A phenylalanine on a strand of the target, in a surface rich in aromatic side chains, marks the site explored here. The target is a DUF4178 domain-containing protein from Peptoniphilus, possibly just one domain of it, and its partner is a 79-residue minibinder. Every structure and every effect on binding described below is a computed estimate, and none has been measured.

Target sequence: MTNFTRKKAPDQRFSLHDARIIAMERRGDDLFLKTDYGYADIEKNDGVNGDLLITGVSFDDSYVYMIDFGRVENIGRFSGEKMTLEDFLPRFEESAAIEIYSEYDGFRSYYVNGFYWLGEEVKEMTMDFYFTGSVEYVVYE

Starting binder: MIERKKVITPEGTFDVILDYDDENKLVDITVISEKGREKRVTIPYDPENVERIVLLRVIAKVLDLTGQKGKFDRPFEIR

Computed backbone of the complex, before any changes:
């Protein structure tokens, strides 16, 4: 098991694109995201088994958004739900999963876009993690 | 390239400033409430999906500025 710290740079070694998050676990001030089948190792041009650890997370200042919107020309509607990460965690049921399609970084923030699957429902999901530590790719050999 | 737009909702009008860096394929998104509070995010974009991704993030910032909690369903207009 080797941890690799995510850098705030465009050329990442690991990518969560097409990764499937099957659990989110609070560990004190840290958040552990368990994957079903890992993610890409771009250096090896192959998949690796691994998980994600975000350290020093503010569960009250991190947010989950489920946003659906549409418009015709300049008029539209948006609907969905916004919650804190703290409120979202108990709602992440055992049978749910998040399929990730993008990651990006901000100031003390890590952002993830994906699709939240629960039963027959799918909702586009955005997660904003506010943290003081690091984002770690936890790679299993 | 800078674009300026307004997003009009029942909760108020929000100024939106989009600053595209076409060389690096990044967009800086600033959303400003009527009281002058602002939220910013910088995201990469794919030219094929840029409008949808940008609007998704604009809506998220509007929700942040209104202090949204829980479920929402709102009309909006872009000018």
């Amino acid at each position: 098991m080797t941890n690799f710290t995510r850098k705030k740079a465009p050329d990442q070694r690991f990518s969560l694109h097409d990764a499937r998050i099957i659990a989110m676990e609070r560990r004190g001030d840290d958040l552990f995201l368990k994957t079903d089948y890992g993610y890409a190792d771009i250096e090896k041009n192959d998949g690796v088994n691994g998980d994600l650890l975000i350290t020093g997370v503010s569960f009250d200042d991190s947010y989950v958004y489920m946003i659906d919107f549409g418009r015709v020309e300049n008029i539209g509607r948006f609907s969905g739900e916004k919650m804190t990460l703290e409120d979202f965690l108990p709602r992440f049921e055992e049978s749910a999963a998040i399929e990730i399609y993008s990651e990006y970084d901000g100031f003390r923030s890590y952002y993830v876009n994906g699709f939240y699957w629960l039963g027959e429902e799918v909702k586009e999901m955005t997660m904003d993690f506010y943290f003081t530590g690091s984002v770690e790719y936890v790679v299993y050999e | 390239m800078i674009e300026r737009k307004k997003v009009i909702t029942p909760e108020g009008t929000f100024d939106v400033i989009l600053d595209y860096d076409d060389e690096n394929k990044l967009v800086d998104i600033t959303v400003i409430s009527e009281k002058g509070r602002e939220k910013r995010v910088t995201i990469p974009y794919d030219p094929e999906n840029v409008e949808r991704i940008v609007l998704l993030r604009v809506i998220a910032k509007v929700l942040d500025l209104t202090g949204q909690k829980g479920k929402f369903d709102r009309p909006f207009e872009i000018r």

In the starting model, the binder's helix lies across the target's Tyr65, Ile67 and Phe69. A binder loop then leads into a final strand, which pairs with the target's backbone around Gly76 and Phe78. Each round alters the parent sequence, meaning the best design so far.

What happens when the binder's leucine 63, in the helix, goes to tyrosine and phenylalanine 72, in the loop, also goes to tyrosine?

Result: Predicted affinity falls sharply. In the parent, Leu63 rests on the target's Ile67, and Phe72 nestles against its Ile67 and residues 78 to 81. The variant cannot be placed with confidence, so the idea that extra bulk or hydroxyl groups disturb this snug patch remains a guess.

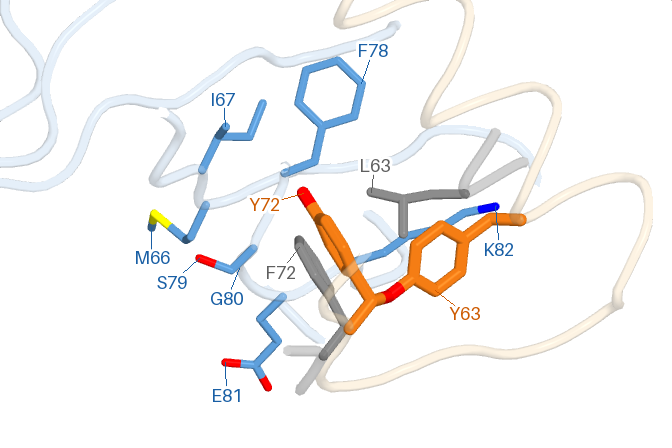
Leucine 63 to tyrosine and phenylalanine 72 to tyrosine near the target's Ile67 and Phe78, with old side chains gray, new ones orange and target residues blue. The close-ups each come from a single predicted structure, whose polar contacts are dashed; some don't hold up in repeat predictions, and the text doesn't count them.

How does the binder fare with threonine 42 to valine, in a strand, and glycine 70 to valine, in the loop?

Result: It is predicted to bind far more weakly. Position 42 gains a backbone hydrogen bond to the target's Asp105. Position 70 switches its backbone bond from the target's Lys82 to Gly80, while the binder's Phe72 loses its hold on the target's Gly80 backbone and Phe78. The loop may need a shape that glycine adopts more easily than valine.

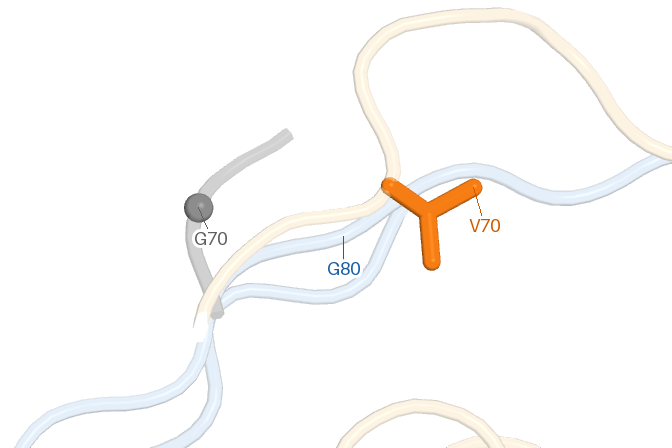
Glycine 70 to valine beside the target's Gly80, with the old binder laid onto the new pose.

What of two loop substitutions, lysine 69 to leucine and lysine 71 to arginine?

Result: The pair is predicted to weaken binding greatly. Leu69 reaches the target's Tyr63, Lys82 and Met83, where lysine only grazed Lys82. However, Arg71 draws back from the target's Glu81, and the binder's Asp64 and Gln68 lose packing. New hydrophobic contact may come at the expense of the existing fit.

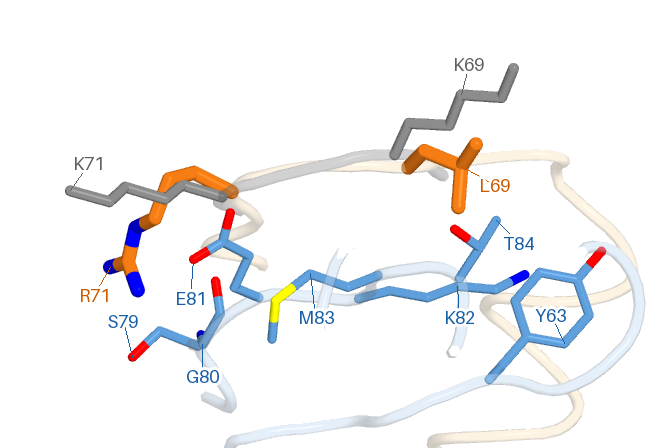
Lysine 69 to leucine and lysine 71 to arginine near the target's Tyr63, Glu81 and Lys82.

Suppose lysine 69 to leucine comes with alanine 60 to proline, in the helix?

Result: This variant is far inferior by the score. Pro60 adds the target's Ile67 to alanine's contact with Tyr65, and Leu69 again meets the target's Tyr63. Yet the binder's Arg52 and Leu56 lose packing on the target's Phe69 and Ile67, respectively. Proline cannot donate a helical hydrogen bond and may distort the helix, though Leu69 is also suspect.

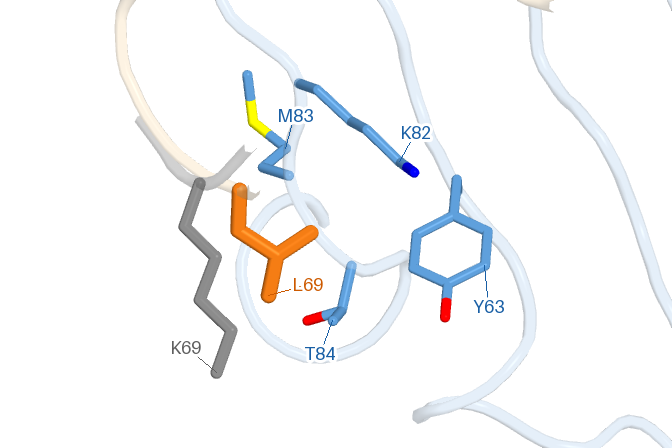
Lysine 69 to leucine near the target's Tyr63, Lys82 and Met83.

What does glutamate 77 to tyrosine do in the binder's final strand?

Result: Predicted affinity falls. Tyrosine keeps a hydrogen bond and packing with the target's Asn74 and also touches its Ile75. These contacts do not explain the decline.

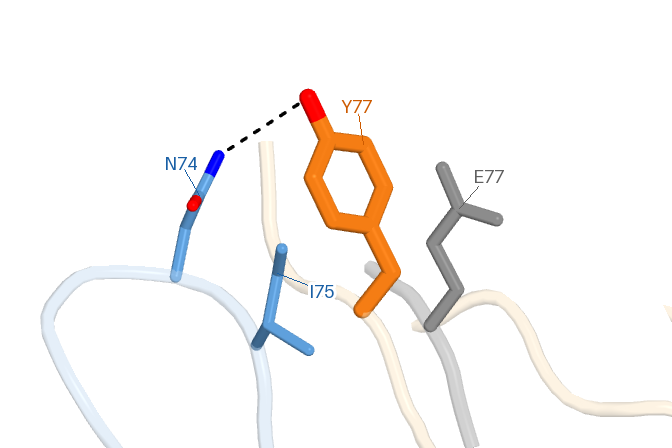
Glutamate 77 to tyrosine beside the target's Asn74 and Ile75.

How about alanine 60 to isoleucine, in the helix, with arginine 74 to glutamine, in the final strand?

Result: The design is predicted to bind more tightly and becomes the parent sequence. Where alanine touched only the target's Tyr65, Ile60 also reaches Ile67 and Thr126. Gln74 keeps arginine's packing and backbone bond with the target's Phe78. Better filling of a hydrophobic hollow is a plausible cause, although the two substitutions are not tested separately.

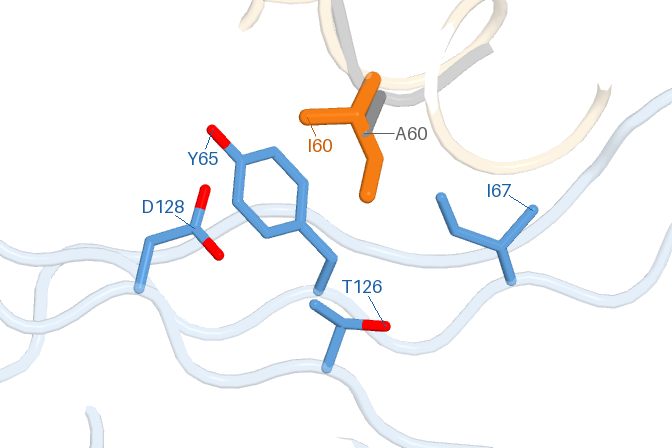
Alanine 60 to isoleucine among the target's Tyr65, Ile67 and Thr126.

What follows from phenylalanine 72 to tryptophan, in the loop, with phenylalanine 76 to leucine, in the final strand?

Result: Predicted affinity drops steeply. Trp72 retains the contacts of phenylalanine, while Leu76 stays on the target's Gly76 and Phe78 but loses Arg77. The larger ring at 72 may fit awkwardly, or leucine may cover the target's strand less well than a flat ring.

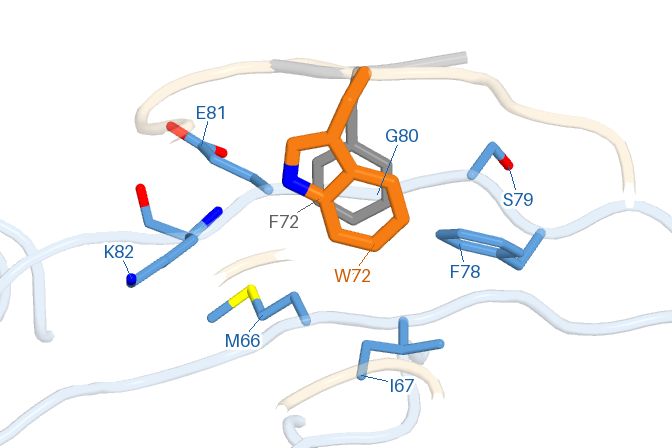
Phenylalanine 72 to tryptophan against the target's Ile67, Phe78 and Gly80.

What if threonine 42 to valine and lysine 71 to arginine are combined?

Result: Predicted affinity is about level, and the parent stays. Val42 only brushes the target's Asp105, and Arg71 lies against its Glu81 as lysine did. Their tolerance here, albeit in a newer parent, points to Val70 and Leu69 as the likelier culprits in the earlier pairings.

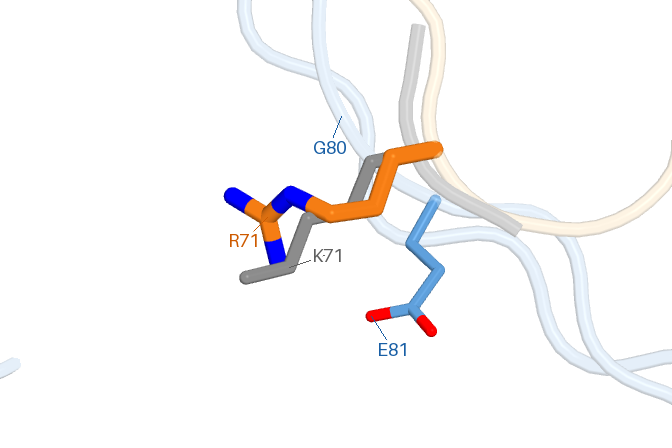
Lysine 71 to arginine near the target's Gly80 and Glu81.

How does isoleucine 43 to proline, in a binder strand, turn out?

Result: It is predicted to weaken binding. Both side chains lie on the target's Tyr104, but the binder's Leu55 loses contact with the target's Arg71 as the binder's Phe76 gains it. Proline's constrained backbone may suit the strand poorly and shift the fit.

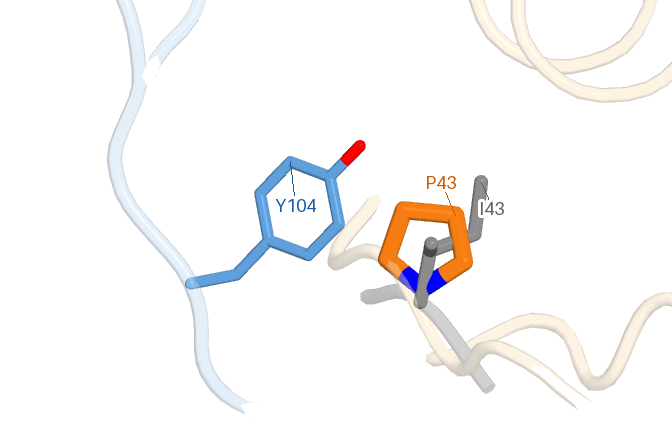
Isoleucine 43 to proline beside the target's Tyr104.

And isoleucine 60 to lysine, in the helix?

Result: The variant is predicted to bind much more weakly. Lysine keeps the target's Tyr65 but gives up Ile67 and Thr126, and the binder's Pro44, Arg52 and Leu55 lose packing too. This lone substitution suggests that the hollow suits a branched hydrophobic group far better than a flexible, charged one.

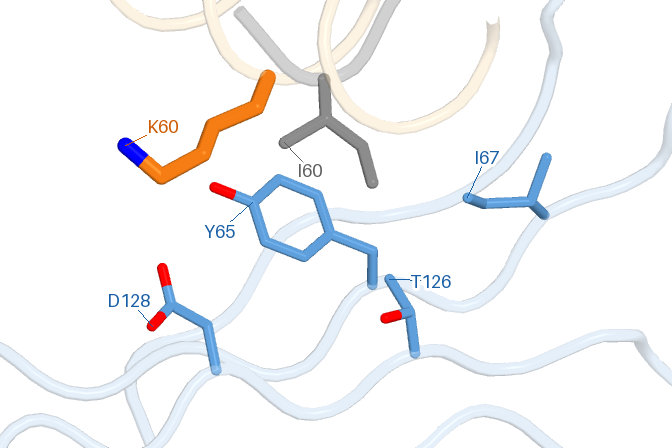
Isoleucine 60 to lysine near the target's Tyr65, Ile67, Thr126 and Asp128.

What comes of leucine 56 to valine, in the helix, plus lysine 71 to asparagine, in the loop?

Result: Predicted affinity falls a long way. Val56 still touches the target's Phe69 but no longer reaches Ile67, and Asn71 makes only glancing contact with its Glu81. The binder's Phe72 also loses the target's Ile67. Either shorter side chain could be responsible for loosening the interface.

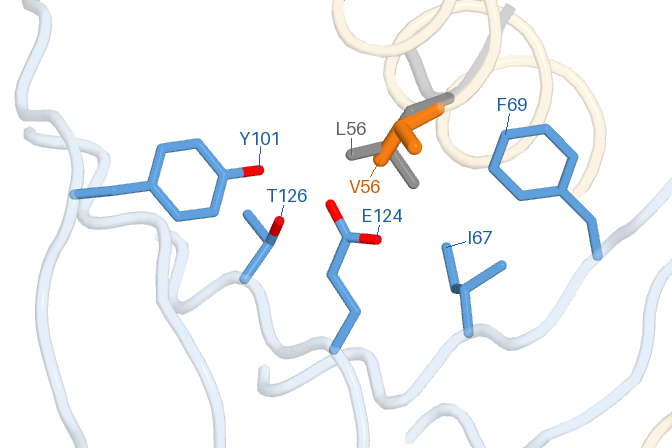
Leucine 56 to valine near the target's Ile67 and Phe69.

Where do phenylalanine 72 to asparagine and phenylalanine 76 to tyrosine lead?

Result: Together they are predicted to weaken binding severely. Tyr76 keeps its strand contacts, touches the target's Arg71 and hydrogen-bonds to the backbone of the target's Gly70. Asn72, however, loses nearly all the ring's packing and the backbone bond to the target's Gly80. A small polar group probably cannot fill this space. Every replacement of Phe72 has fared badly, though always alongside another substitution.

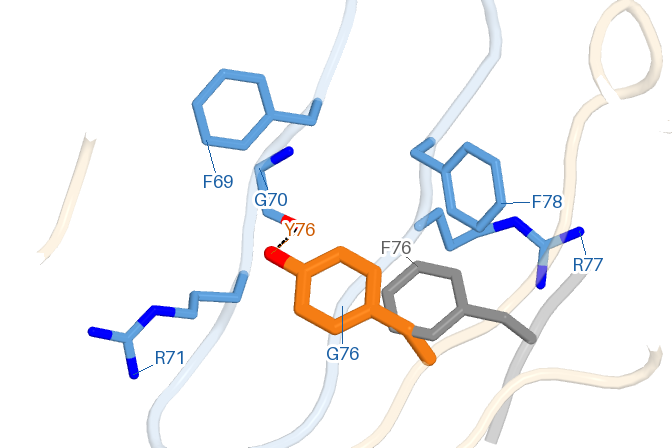
Phenylalanine 76 to tyrosine near the target's Gly70, Arg71, Gly76 and Phe78.

What is the effect of lysine 61 to serine, in the helix?

Result: This substitution is predicted to strengthen binding, and it is carried into the parent sequence. Neither side chain makes steady contact with the target, although the binder's Ile53 now settles on the target's Tyr101. The effect may be indirect, and the contacts do not establish its cause.

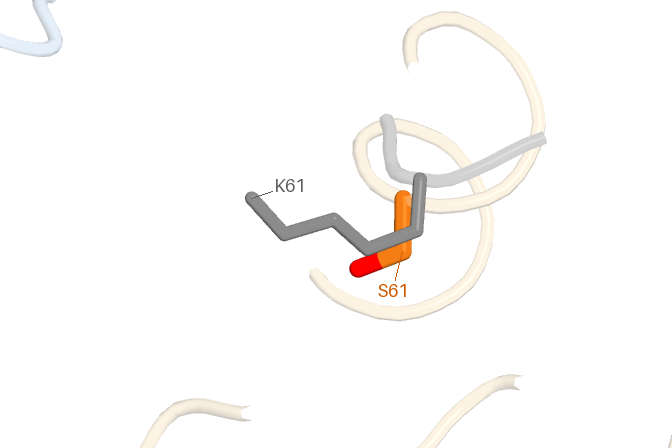
Lysine 61 to serine, with no target residue close enough to be drawn.

How does the loop respond to glutamine 68 to threonine?

Result: The design is predicted to bind about as tightly, so Gln68 remains. Threonine loses side-chain packing on the target's Lys82 but keeps the hydrogen bond made through the backbone. That packing seems to contribute little.

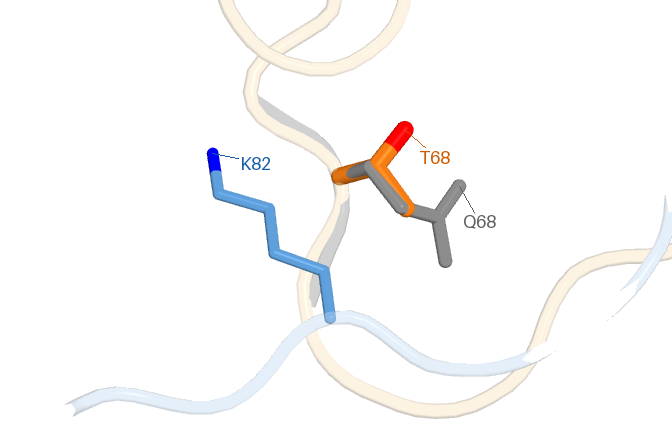
Glutamine 68 to threonine beside the target's Lys82.

What about threonine 9 to tryptophan, in the first strand, with glutamate 77 to phenylalanine, in the final one?

Result: The variant is inferior by the score. Trp9 leans on the target's Phe78, which threonine scarcely touched. Phe77 lies against the target's Asn74 and Ile75 but lacks glutamate's hydrogen bond, and the binder's Asp64 loses packing on the target's Tyr65. Both rings tried at 77 accompany a decline, though Trp9 may contribute here.

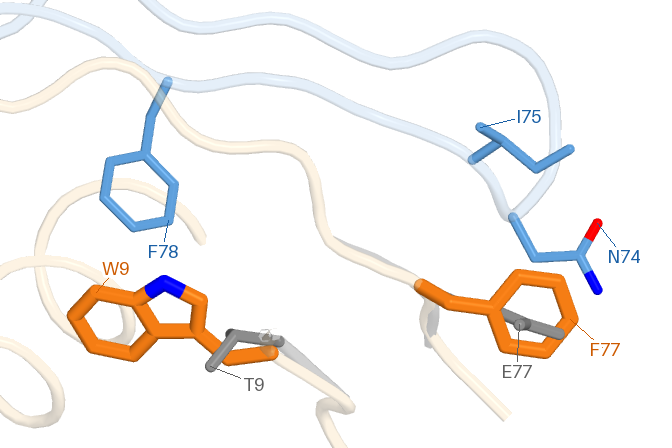
Threonine 9 to tryptophan and glutamate 77 to phenylalanine near the target's Asn74, Ile75 and Phe78.

What does isoleucine 78 to leucine do near the binder's end?

Result: Predicted affinity hardly moves, and the parent is kept. Leucine preserves packing on the target's Arg71 and backbone pairing with its Asn74. Either hydrophobic shape appears to serve.

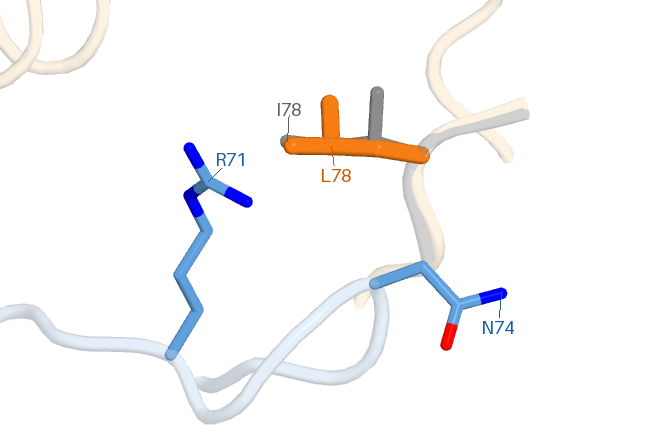
Isoleucine 78 to leucine near the target's Arg71 and Asn74.

How does glutamine 74 to alanine play out in the final strand?

Result: It is predicted to leave binding much the same, and Gln74 stays. Alanine retains both the packing and the backbone bond with the target's Phe78, so a long side chain seems unnecessary here.

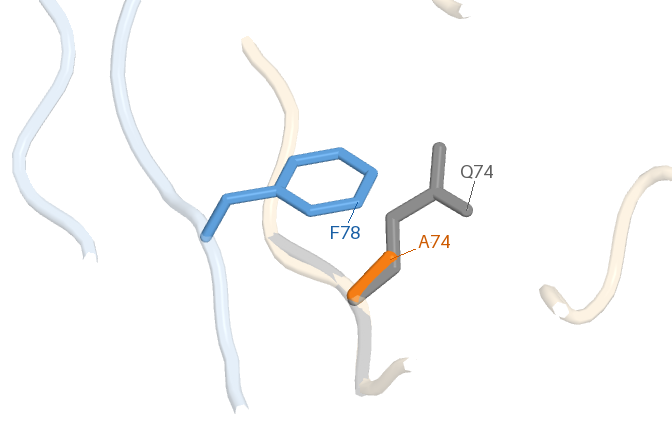
Glutamine 74 to alanine beside the target's Phe78.

What happens with leucine 55 to methionine, in the helix, and glutamate 77 to leucine?

Result: The pair is roughly equal by the score and is not adopted. Met55 keeps the target's Phe69 but loses its Arg71. Leu77 trades the hydrogen bond with the target's Asn74 for packing. That bond therefore looks dispensable, and the earlier declines at 77 may reflect ring bulk.

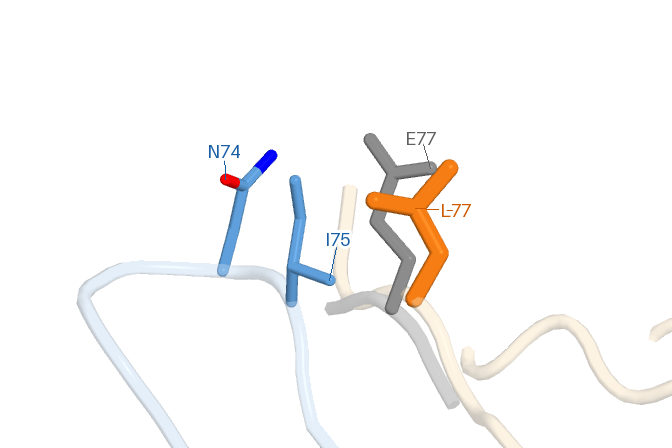
Glutamate 77 to leucine beside the target's Asn74 and Ile75.

The best design overall carries alanine 60 to isoleucine, arginine 74 to glutamine and lysine 61 to serine. It is predicted to bind far more tightly than the starting binder, with a confidently modelled interface.

Final binder: MIERKKVITPEGTFDVILDYDDENKLVDITVISEKGREKRVTIPYDPENVERIVLLRVIISVLDLTGQKGKFDQPFEIR

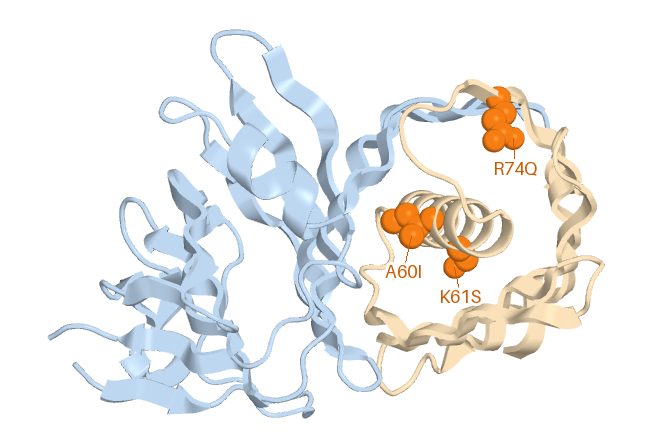
The whole final complex, with the target pale blue, the binder pale orange and the side chains that differ from the start as orange spheres.

For this target, the predictions favor close hydrophobic cover of its Tyr65, Ile67, Phe69 and Phe78. The binder's helix supplies this through Leu55, Leu56, Ile59, Ile60 and Leu63, with the clearest evidence for a branched hydrophobic side chain at 60. Beyond the helix, they favor keeping the binder's Gly70 and Phe72, an aromatic ring at 76, and backbone pairing with the target's Asn74, Gly76, Phe78, Gly80 and Lys82. Serine is preferred to lysine at binder position 61, while 68, 74 and 78 accept the alternatives tried.

The model also retains salt bridges from the binder's Arg52, Arg57, Asp64 and Asp73 to the target's Glu124, Asp128, Lys82 and Arg77, respectively, though no round tests them. In the binder, the predictions argue against lysine at 60, proline at 43 and aromatic rings at 77. Less certainly, because these come paired with other substitutions, they discourage proline at 60, leucine at 69, shorter side chains at 56 or 71, and replacing Gly70 or Phe72. Added contacts count for little in these predictions when the central fit is disturbed.